# Mutating an antibody Fv against an Ancylostomatidae protein

The target is an endonuclease/exonuclease/phosphatase domain-containing protein from Ancylostomatidae.

Target sequence: MMTICAFNARTLASEASIEDLMVQARKTRYDVIGLTETRRHRPLNATFDTGEELFLGTCDSRGVGGVGVLVNTNLAMNIDSFEQLTTRIGRLRLRRCGSMPALTVFVAYAPTSS

Starting Fv, numbered sequentially along each chain: VH: EVQLQQSGPVLVKPGASVKISCKASGYNINDYLMHWVRQSNGKSLEWIGRIFPEKDVISYKHNFKDKASLTVDKSSSTAYMELHSLTSEDSAVYYCARGNFGYWGQGTTLTVSS VL: QAVVTQESALTTSPGETVTLTCRSSTGAVRIGISNNWVQEKPDHLFTGLIAGTSPSKPGVPARFSGSLIGDKAALTITGAQTEDEAIYFCALKYGNYWVFGGGTKLTVL

Predicted structure:
């Protein structure tokens, strides 16, 4: 069974915020974590020494949004692609591996109107 | 201190099999990916495969799928790569590398000569 | 088969900023393509520097940074030092396997 979580990061612009994410993620049972409100102006790709892969897209010019994914080690070699379609929508494609079918995971951020 | 200590140089005849060891110290081998890479005469690096010991998940590059077999002995903190049906084309220096390629072993020279 | 291309050699001077690039034969190196940078010093002494845009381990000097520039992955050394003279390899992930570039020999004079 695959465990997919969603997490509103509020910001992943600093190395400290990414360290905090990883500490909490490693305490959690997960295969894929969708990340919203990452608020980065530059993209980030990280492969952690423990094998996790983190892909962070960018926010808009006002610093709003940003989406990403964190993929745990056991699925990281199944990653086909990650693409930020908009500052609010990301798409992760996982290839088939053994009994696991090919999957597409969308990460979407829908801000509250006010 | 993280260290990866590989077995010594090996000289064998074509058709033989060999097993190269990579002993990990300073961390729990079960928690990290282990990659294997070779460098042939003339400089290029070739990724062979990797193993995630916690899940016993292994991936190989296509052309090494029948050439290499990766294992880990958790009790001795040692990763192994067995190479089969050796030819002179397999002569190279072989390396283990942890996780995101941060830490590397010292290399094992394999010479296949008639 | 995917080919990863790097400059064969670059020369810089102490204190200067130099950028090494890493190109994929299959297209642009996008945000979702994992890229790593490894340093080889004499006598086959390999160590990781950068995984994506972050240091691959503690102790990597802050002058090393990773980025995406145009269609390529890039390693930037801001304020090069004489000890940075080495061969630098990039690796790109293609689904379930990695391909290394041919390496860039950096000379610091």
């Amino acid at each position: 069974m695959m465990t997919i979580c969603a997490f509103n990061a509020r910001t992943l612009a600093s190395e400290a915020s990414i360290e905090d994410l990883m500490v909490q993620a490693r305490k959690t049972r997960y295969d894929v974590i969708g990340l919203t409100e990452t608020r980065r102006h530059r993209p980030l790709n990280a492969t952690f020494d423990t094998g996790e892969e983190l892909f962070l897209g960018t926010c808009d010019s006002r610093g709003v949004g940003g989406v990403g994914v964190l993929v745990n080690t056991n699925l990281a070699m199944n990653i086909d692609s990650f693409e930020q379609l908009t500052t609010r929508i990301g798409r992760l494609r996982l290839r088939r591996c053994g009994s696991m079918p090919a999957l597409t995971v969308f990460v979407a951020y829908a801000p509250t109107s006010s | 201190e993280v260290q990866l200590q590989q077995s010594g140089p090996v000289l064998v005849k074509p058709g033989a099999s060999v097993k190269i060891s990579c002993k990990a110290s300073g961390y729990n081998i079960n928690d990290y990916l282990m990659h294997w890479v070779r460098q042939s005469n003339g400089k290029s690096l070739e990724w062979i495969g990797r193993i995630f010991p916690e899940k016993d998940v292994i991936s190989y590059k296509h052309n090494f799928k029948d050439k290499a077999s990766l294992t880990v002995d958790k009790s001795s903190s040692t990763a192994y790569m067995e190479l089969h049906s050796l030819t002179s084309e397999d002569s190279a220096v072989y390396y283990c590398a942890r996780g995101n390629f941060g830490y590397w072993g010292q290399g094992t020279t394999l010479t296949v000569s008639s | 088969q995917a080919v990863v291309t790097q400059e064969s050699a670059l020369t810089t001077s102490p204190g200067e900023t130099v950028t090494l690039t890493c190109r994929s034969s299959t297209g642009a190196v996008r945000i979702g393509i994992s890229n790593n940078w490894v340093q080889e010093k004499p006598d086959h002494l390999f160590t990781g520097l950068i995984a994506g845009t972050s240091p691959s381990k503690p102790g990597v000097p802050a002058r090393f940074s990773g980025s995406l520039i145009g269609d390529k992955a890039a390693l930037t050394i801001t304020g090069a030092q004489t000890e940075d003279e080495a061969i630098y390899f990039c690796a790109l992930k293609y689904g379930n396997y990695w391909v290394f570039g041919g390496g860039t020999k950096l000379t610091v004079l």

All structures and binding effects here are computed predictions, not experimental measurements.

Round 1. Q: Does heavy-chain L33H + V57K render the binder less effective at binding the target? A: No, it is predicted to be more effective, and both mutations enter the parent sequence, the best design so far. Heavy-chain Val57 has no stable contact, whereas the longer lysine hydrogen-bonds to the backbone of target Asn74 and lies against Met77. Heavy-chain His33 keeps the leucine's contact with target Thr73 and trades Gly51 for Met77. The lysine's reach plausibly helps, but the two effects cannot be separated.

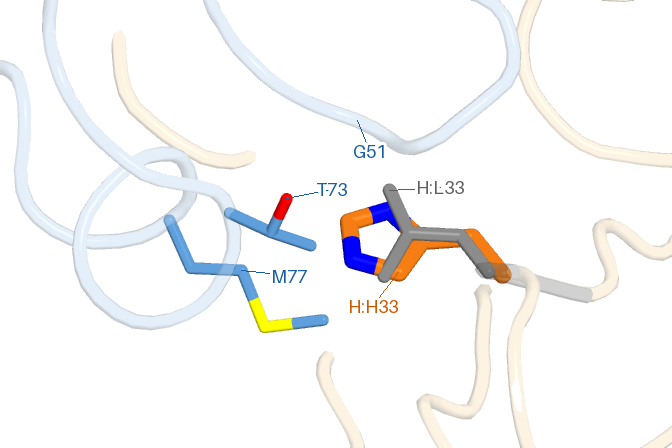
Heavy-chain L33H, with the old side chain in gray, the new one in orange, and target Gly51, Thr73 and Met77 in blue. Here and below, any dashes link polar atoms that lie close in one sampled model; only those that persist from model to model count as bonds in the text.

Round 2. Q: Does heavy-chain R98Y + light-chain A51S give better affinity than the parent sequence has? A: No, predicted affinity is far poorer, and the pair is dropped. In the parent, heavy-chain Arg98 forms a salt bridge with target Asp49, and light-chain Ala51 rests on target Thr47. The variant cannot be placed reliably, so its contacts are unknown. Tyrosine lacks the charge needed for that bridge, a likely cost, though the serine may also contribute.

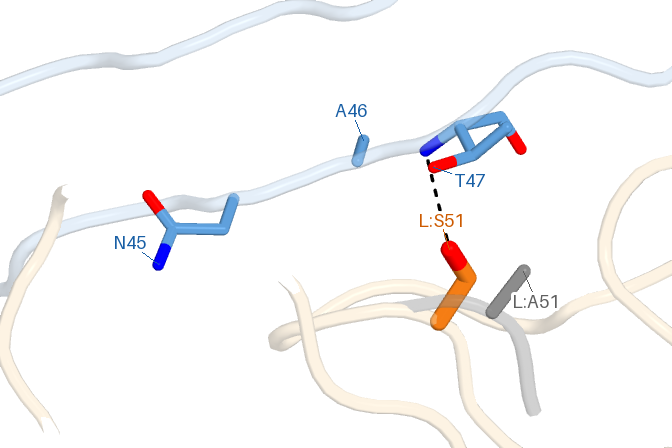
Light-chain A51S beside target Asn45, Ala46 and Thr47.

Round 3. Q: If heavy-chain F52Y + light-chain I31L were made, would binding suffer? A: No, modelled binding actually improves, and both are kept. Heavy-chain Tyr52 extends the ring's contact from target Thr73 to Asn74, a polar neighbor that may suit its hydroxyl. Light-chain Leu31 retains the largely hydrophobic patch of target Pro43, Phe55, Leu56 and Phe82 and adds Gly57. Either conservative change could be refining the fit.

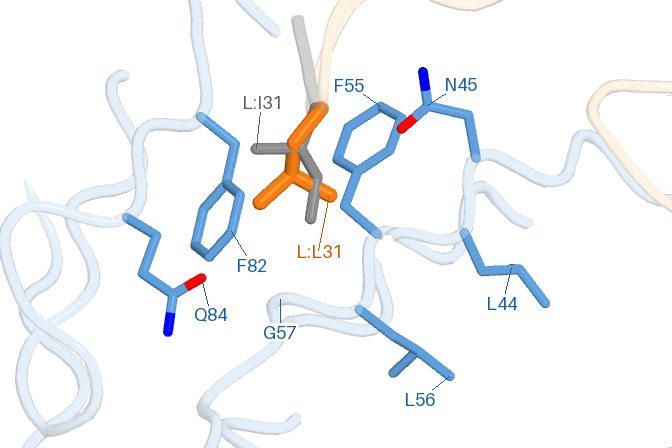
Light-chain I31L among target residues including Phe55, Leu56, Gly57 and Phe82.

Round 4. Q: Does light-chain S56G make the binder less effective? A: No; it is predicted to be about equally effective, and the parent sequence stands. Light-chain Ser56 only grazes target Asp49, and glycine makes no lasting contact, so this serine appears to contribute little.

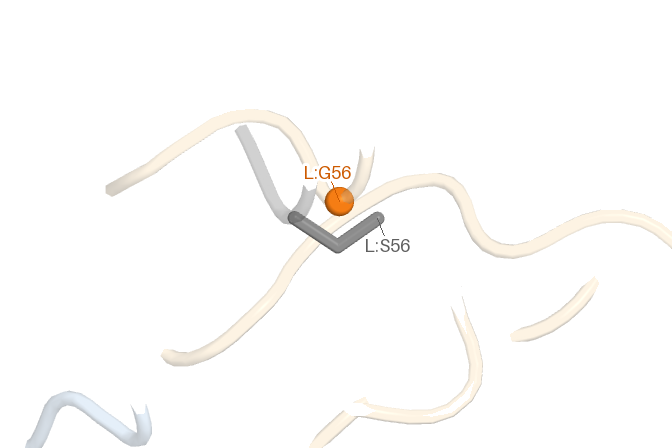
Light-chain S56G, with no target residue near enough to draw.

Round 5. Q: Does light-chain S34V + N96S give better affinity than the parent sequence has? A: No, computed affinity is poorer, and neither is kept. Light-chain Ser34 hydrogen-bonds to target Glu53, while valine instead presses against target Thr47 and Phe55. Light-chain position 96 only skims target Met77 and Arg95 with either residue. A small polar side chain may suit the space beside the glutamate better than a branched hydrophobic one, although the pair does not isolate this.

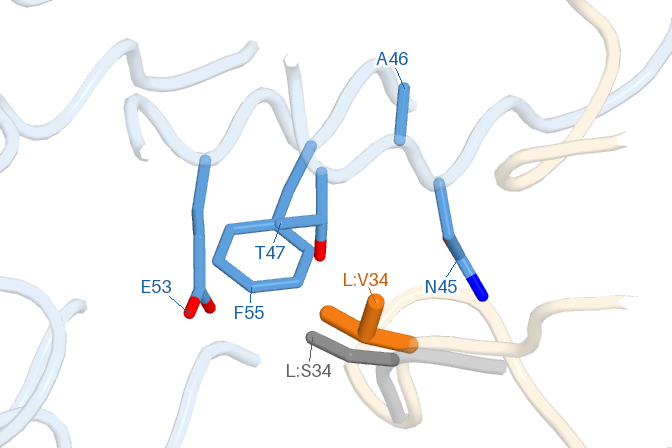
Light-chain S34V with target Asn45, Ala46, Thr47, Glu53 and Phe55.

Round 6. Q: If heavy-chain H33L + light-chain G95S were made, would binding suffer? A: No, it is expected to hold steady, and the parent sequence is unchanged. The restored heavy-chain leucine touches target Gly51 as well as Thr73. Light-chain Ser95 hydrogen-bonds to target Arg95 and the Ile79 backbone, which glycine only brushes. Elsewhere, heavy-chain Lys55 loses target Asn74 and light-chain Leu31 loses target Pro43, so gains and losses may cancel.

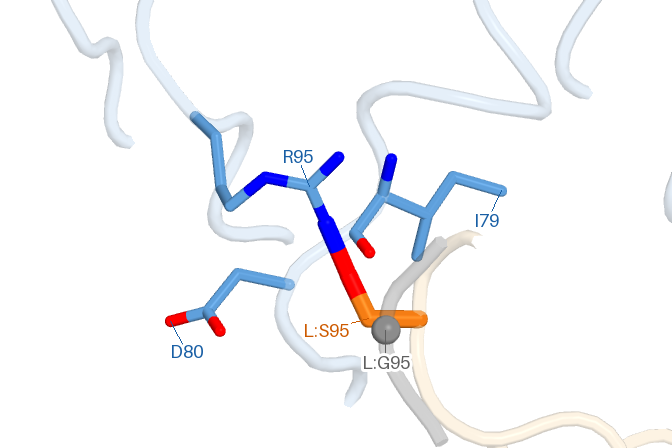
Light-chain G95S near target Ile79, Asp80 and Arg95.

Round 7. Q: Does heavy-chain N100L + light-chain R30F render the binder less effective? A: Yes, far less effective in the prediction, and both are discarded. Heavy-chain Asn100 hydrogen-bonds to the backbone of target Thr47 and nestles against Thr47, Phe48 and Asp49. Light-chain Arg30 bonds to target Asn45 through its own backbone. No dependable structure emerges for the variant complex. Leucine is close to asparagine in size but has no side-chain hydrogen-bonding group, which may explain part of the loss.

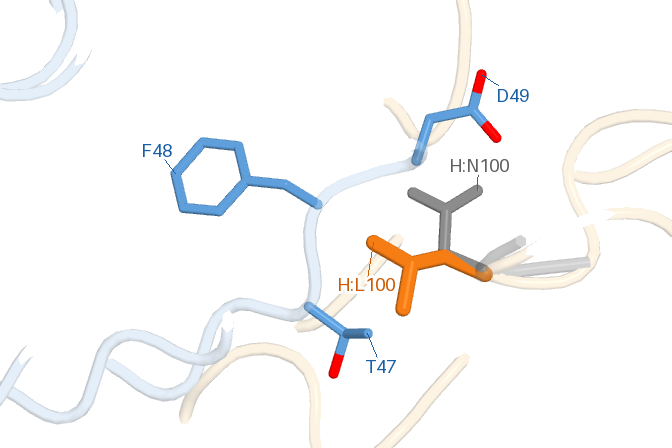
Heavy-chain N100L, laid onto the earlier design's pose, with target Thr47, Phe48 and Asp49.

Round 8. Q: Does light-chain S54L give better affinity than the parent sequence has? A: Yes, predicted affinity is better, and the mutation is carried forward. Light-chain Ser54 scarcely reaches target Leu44, whereas leucine settles against target Glu15, Ala46 and Phe48. As the only change, it earns the credit. The likely reason is that a larger aliphatic side chain covers nonpolar surface that serine leaves unused.

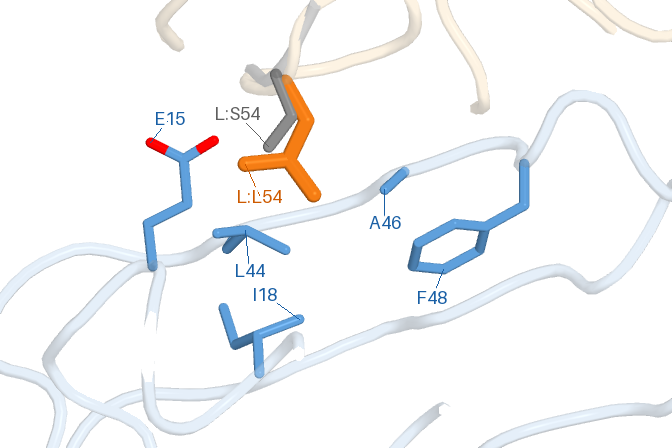
Light-chain S54L with target Glu15, Ile18, Leu44, Ala46 and Phe48.

Round 9. Q: If heavy-chain I58T + light-chain R30T were made, would binding suffer? A: No, modelled binding holds steady, and the pair is not adopted. Before and after, heavy-chain position 58 only brushes target Met77, and light-chain position 30 only brushes target Asn45. Light-chain Leu31 gains contact with target Leu44 and Asn45, without evident benefit.

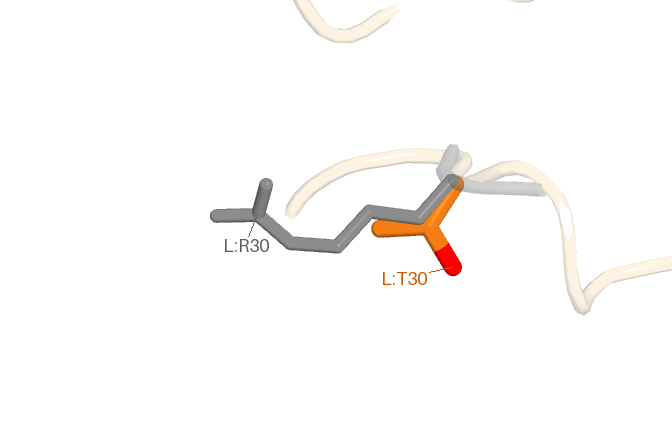
Light-chain R30T, with no target residue within drawing range.

Round 10. Q: Does heavy-chain R98D + light-chain N35Y make the binder less effective? A: Yes, it is predicted to be far less effective, so the parent sequence stays. The mutations remove the heavy-chain arginine paired with target Asp49 and the light-chain asparagine hydrogen-bonded to target Asn45. How the variant would sit is uncertain. Aspartate would probably repel target Asp49, and tyrosine may crowd its site. Both Arg98 replacements fare badly, suggesting that the salt bridge matters, though each has a companion mutation.

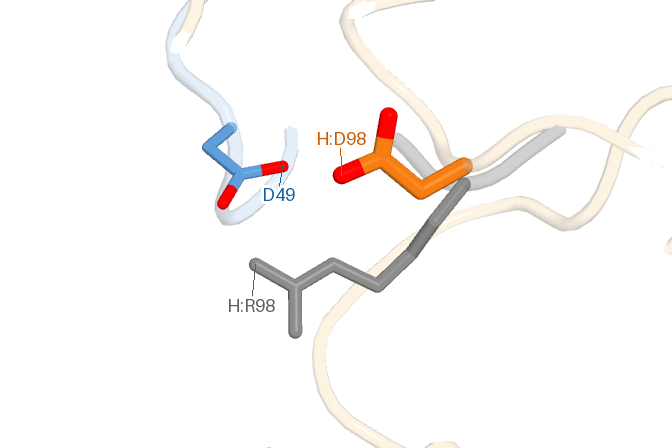
Heavy-chain R98D, overlaid on the earlier design's pose, with target Asp49.

Round 11. Q: Does light-chain G32P give better affinity than the parent sequence has? A: No, computed affinity is far poorer, and glycine stays. Light-chain Gly32 lightly touches target Phe55 and Phe82, while proline sits against target Ser81 and Phe82. However, light-chain Thr53 loses its backbone hydrogen bond with target Asn45, light-chain Ser34 its bond to target Glu53, and light-chain Ala51 its contact with target Thr47. Proline's rigid ring probably reshapes the loop and disturbs the surrounding interface.

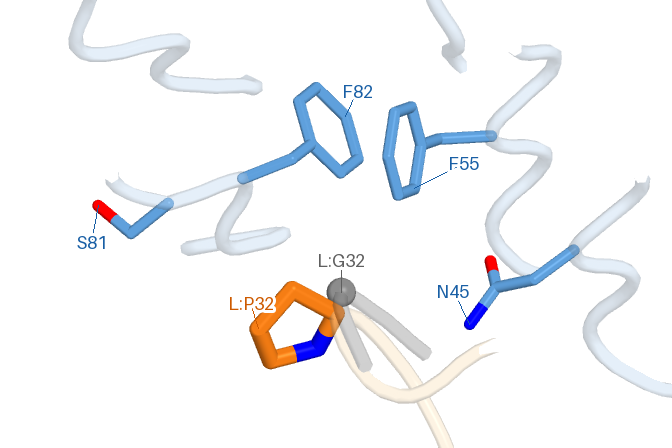
Light-chain G32P beside target Asn45, Phe55, Ser81 and Phe82.

Round 12. Q: If heavy-chain G102R + light-chain R30T + light-chain W98Y were made, would binding suffer? A: No, predicted binding improves, and all three join the parent sequence. Heavy-chain position 102 has no stable contact either way, and light-chain position 30 still grazes target Asn45. Light-chain position 98 shifts its faint contact from target Thr47 to Glu53. These contacts do not explain the gain. It may be indirect, since light-chain Ala51 acquires a backbone-to-backbone hydrogen bond with target Thr47, and light-chain Leu31 adds target Leu44.

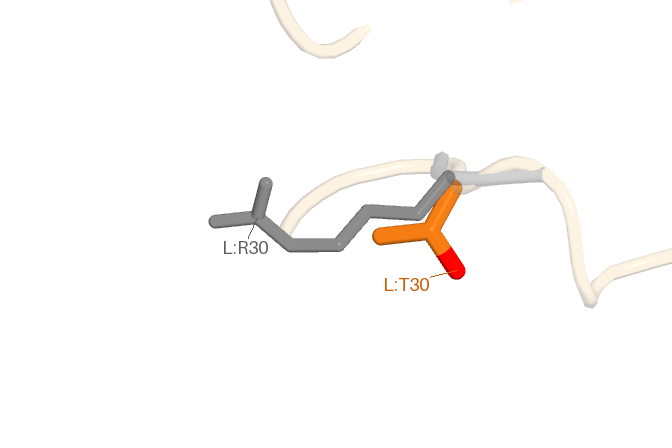
Light-chain R30T, with no target residue close enough to show.

Round 13. Q: Does light-chain L31F + S34Y + P55Q render the binder less effective? A: Yes, far less effective by prediction, and none is kept. Light-chain Phe31 covers much the same patch as leucine, and light-chain position 55 remains marginal beside target Glu15. Light-chain Tyr34 keeps the bond to target Glu53 and adds packing from Asn45 to Thr47 and on Phe55. Yet hydrogen bonds vanish between the light-chain Ile33 backbone and target Asn45, and between light-chain Lys93 and the target Ala76 backbone. The larger rings may push their neighbors out of position.

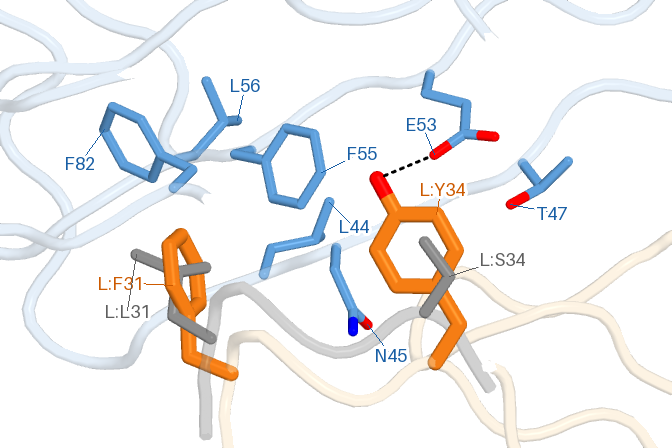
Light-chain L31F + S34Y among target residues including Asn45, Thr47, Glu53, Phe55 and Phe82.

Round 14. Q: Does heavy-chain Y52T + light-chain L31Y give better affinity than the parent sequence has? A: No, modelled affinity is far poorer, and both are dropped. The short heavy-chain Thr52 loses the ring's contacts with target Thr73 and Asn74. Light-chain Tyr31 gains target Gly57 and a hydrogen bond to the Gln84 backbone, but gives up packing on Leu44, Asn45 and Phe55. Light-chain Ala51 also loses its backbone bond with target Thr47. Too little bulk at one site, too much at the other, or both could be responsible.

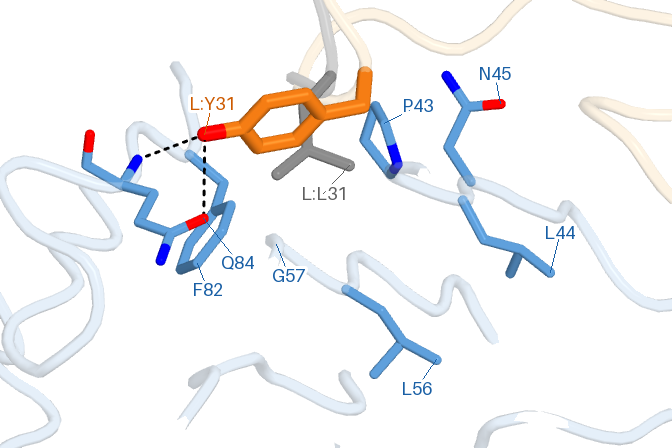
Light-chain L31Y with target residues including Pro43, Leu56, Phe82 and Gln84.

Round 15. Q: If light-chain N35A were made, would binding suffer? A: No, it is expected to hold steady, and the parent sequence is retained. In this parent, light-chain Asn35 only skims target Asn45, and alanine makes no lasting contact. Hydrogen bonds from light-chain Ser34 to target Glu53 and from light-chain Lys93 to target Ala76 also disappear, so neither seems essential. Any harm from replacing light-chain Ser34 earlier may therefore owe more to size than to hydrogen bonding.

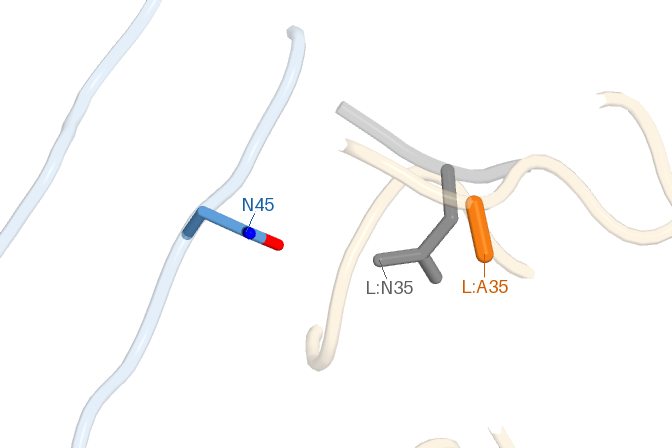
Light-chain N35A next to target Asn45.

Round 16. Q: Does heavy-chain N100S + light-chain L31W + light-chain L54F make the binder less effective? A: Yes, predicted binding is far weaker, and all three are discarded. Heavy-chain Ser100 bonds to target Asp49 through its backbone, but lacks asparagine's packing and its bond to target Thr47. Light-chain Trp31 trades packing on target Leu44 and Asn45 for Gly57 and Gln84, while light-chain Phe54 trades target Phe48 for Ile18. Each gives up contact along target Leu44 to Asp49, a plausible shared cause.

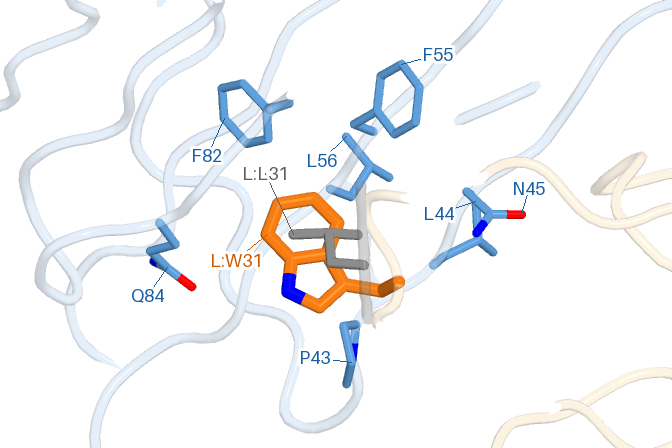
Light-chain L31W amid target residues including Leu44, Asn45, Phe55, Phe82 and Gln84.

Round 17. Q: Does heavy-chain D56G + heavy-chain I58T + light-chain S56G give better affinity than the parent sequence has? A: No, computed affinity is about equal, and the parent stands. Heavy-chain position 56 has no stable contact, and heavy-chain position 58 still grazes target Met77. Light-chain position 56 moves its slight contact from target Asp49 to Glu15. All three appear peripheral, and an added hydrogen bond from heavy-chain Lys57 to target Asn74 brings no clear gain.

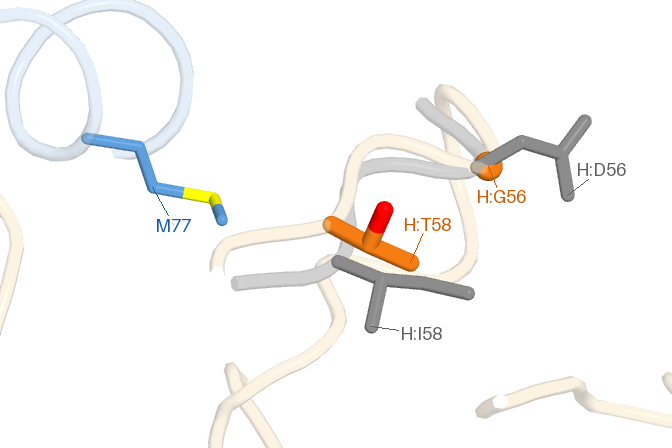
Heavy-chain I58T + D56G with target Met77.

Round 18. Q: If heavy-chain N28T were made, would binding suffer? A: No, modelled binding holds steady, and the mutation is not adopted. Although this position lies in the first heavy-chain CDR loop, neither residue keeps contact with the target, which probably explains the tolerance.

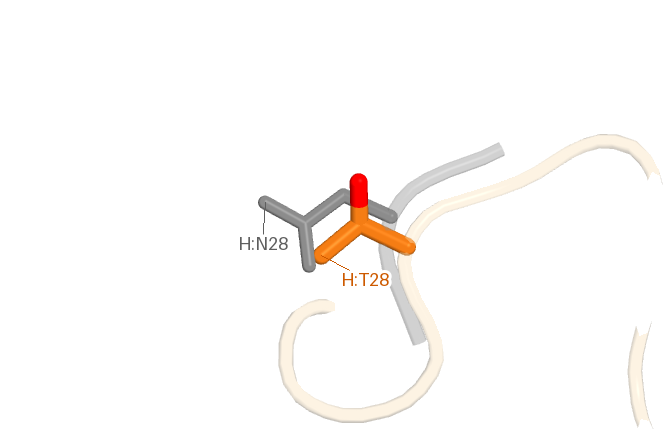
Heavy-chain N28T, with no target residue near enough to appear.

The best design comes from round 12 and is predicted to bind far better than the start, with a confidently modelled interface. It carries heavy-chain L33H + F52Y + V57K + G102R and light-chain R30T + I31L + S54L + W98Y.

Final sequence: VH: EVQLQQSGPVLVKPGASVKISCKASGYNINDYHMHWVRQSNGKSLEWIGRIYPEKDKISYKHNFKDKASLTVDKSSSTAYMELHSLTSEDSAVYYCARGNFRYWGQGTTLTVSS VL: QAVVTQESALTTSPGETVTLTCRSSTGAVTLGISNNWVQEKPDHLFTGLIAGTLPSKPGVPARFSGSLIGDKAALTITGAQTEDEAIYFCALKYGNYYVFGGGTKLTVL

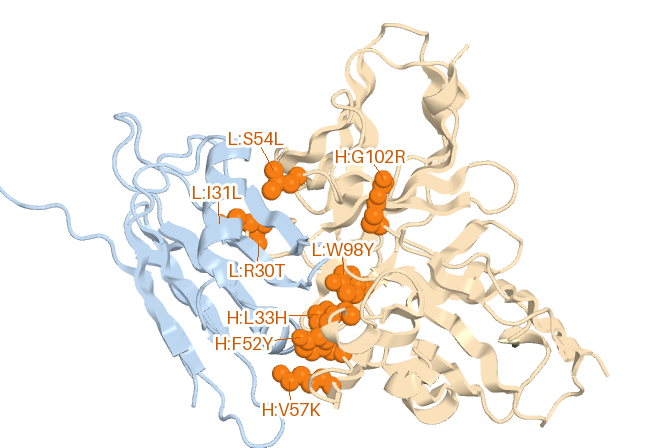
The whole final complex, with the target pale blue, the binder pale orange, and side chains that differ from the start as orange spheres.

The predictions favor a binder that follows target Leu44 to Asp49 closely. On the heavy chain, that means positively charged Arg98 opposite target Asp49, and the Asn100 amide bonding to the target Thr47 backbone. Light-chain Ala51 and Thr53 pair backbone to backbone with target Thr47 and Asn45.

The hydrophobic patches appear to prefer medium-sized aliphatic side chains. Light-chain Leu54, against target Ala46 and Phe48, is the only gain traced to a single mutation. Light-chain Leu31 covers target Pro43, Phe55, Leu56 and Phe82. Nearby, the favored design keeps flexible light-chain Gly32, with small Ser34 and positive Lys93 of the same chain facing target Glu53. Along the target helix from Thr73 to Asn78, it uses aromatic heavy-chain Tyr52 and long, hydrogen-bonding heavy-chain Lys57.

The clearest thing to avoid is proline at light-chain position 32. The predictions also disfavor aromatic rings at light-chain 31, larger residues at light-chain 34, and replacing heavy-chain Arg98, Asn100 or the ring at heavy-chain 52 with the alternatives tried, although this evidence comes from combined mutations. Extra local contact is no guarantee of better predicted binding, especially when backbone hydrogen bonds are lost elsewhere.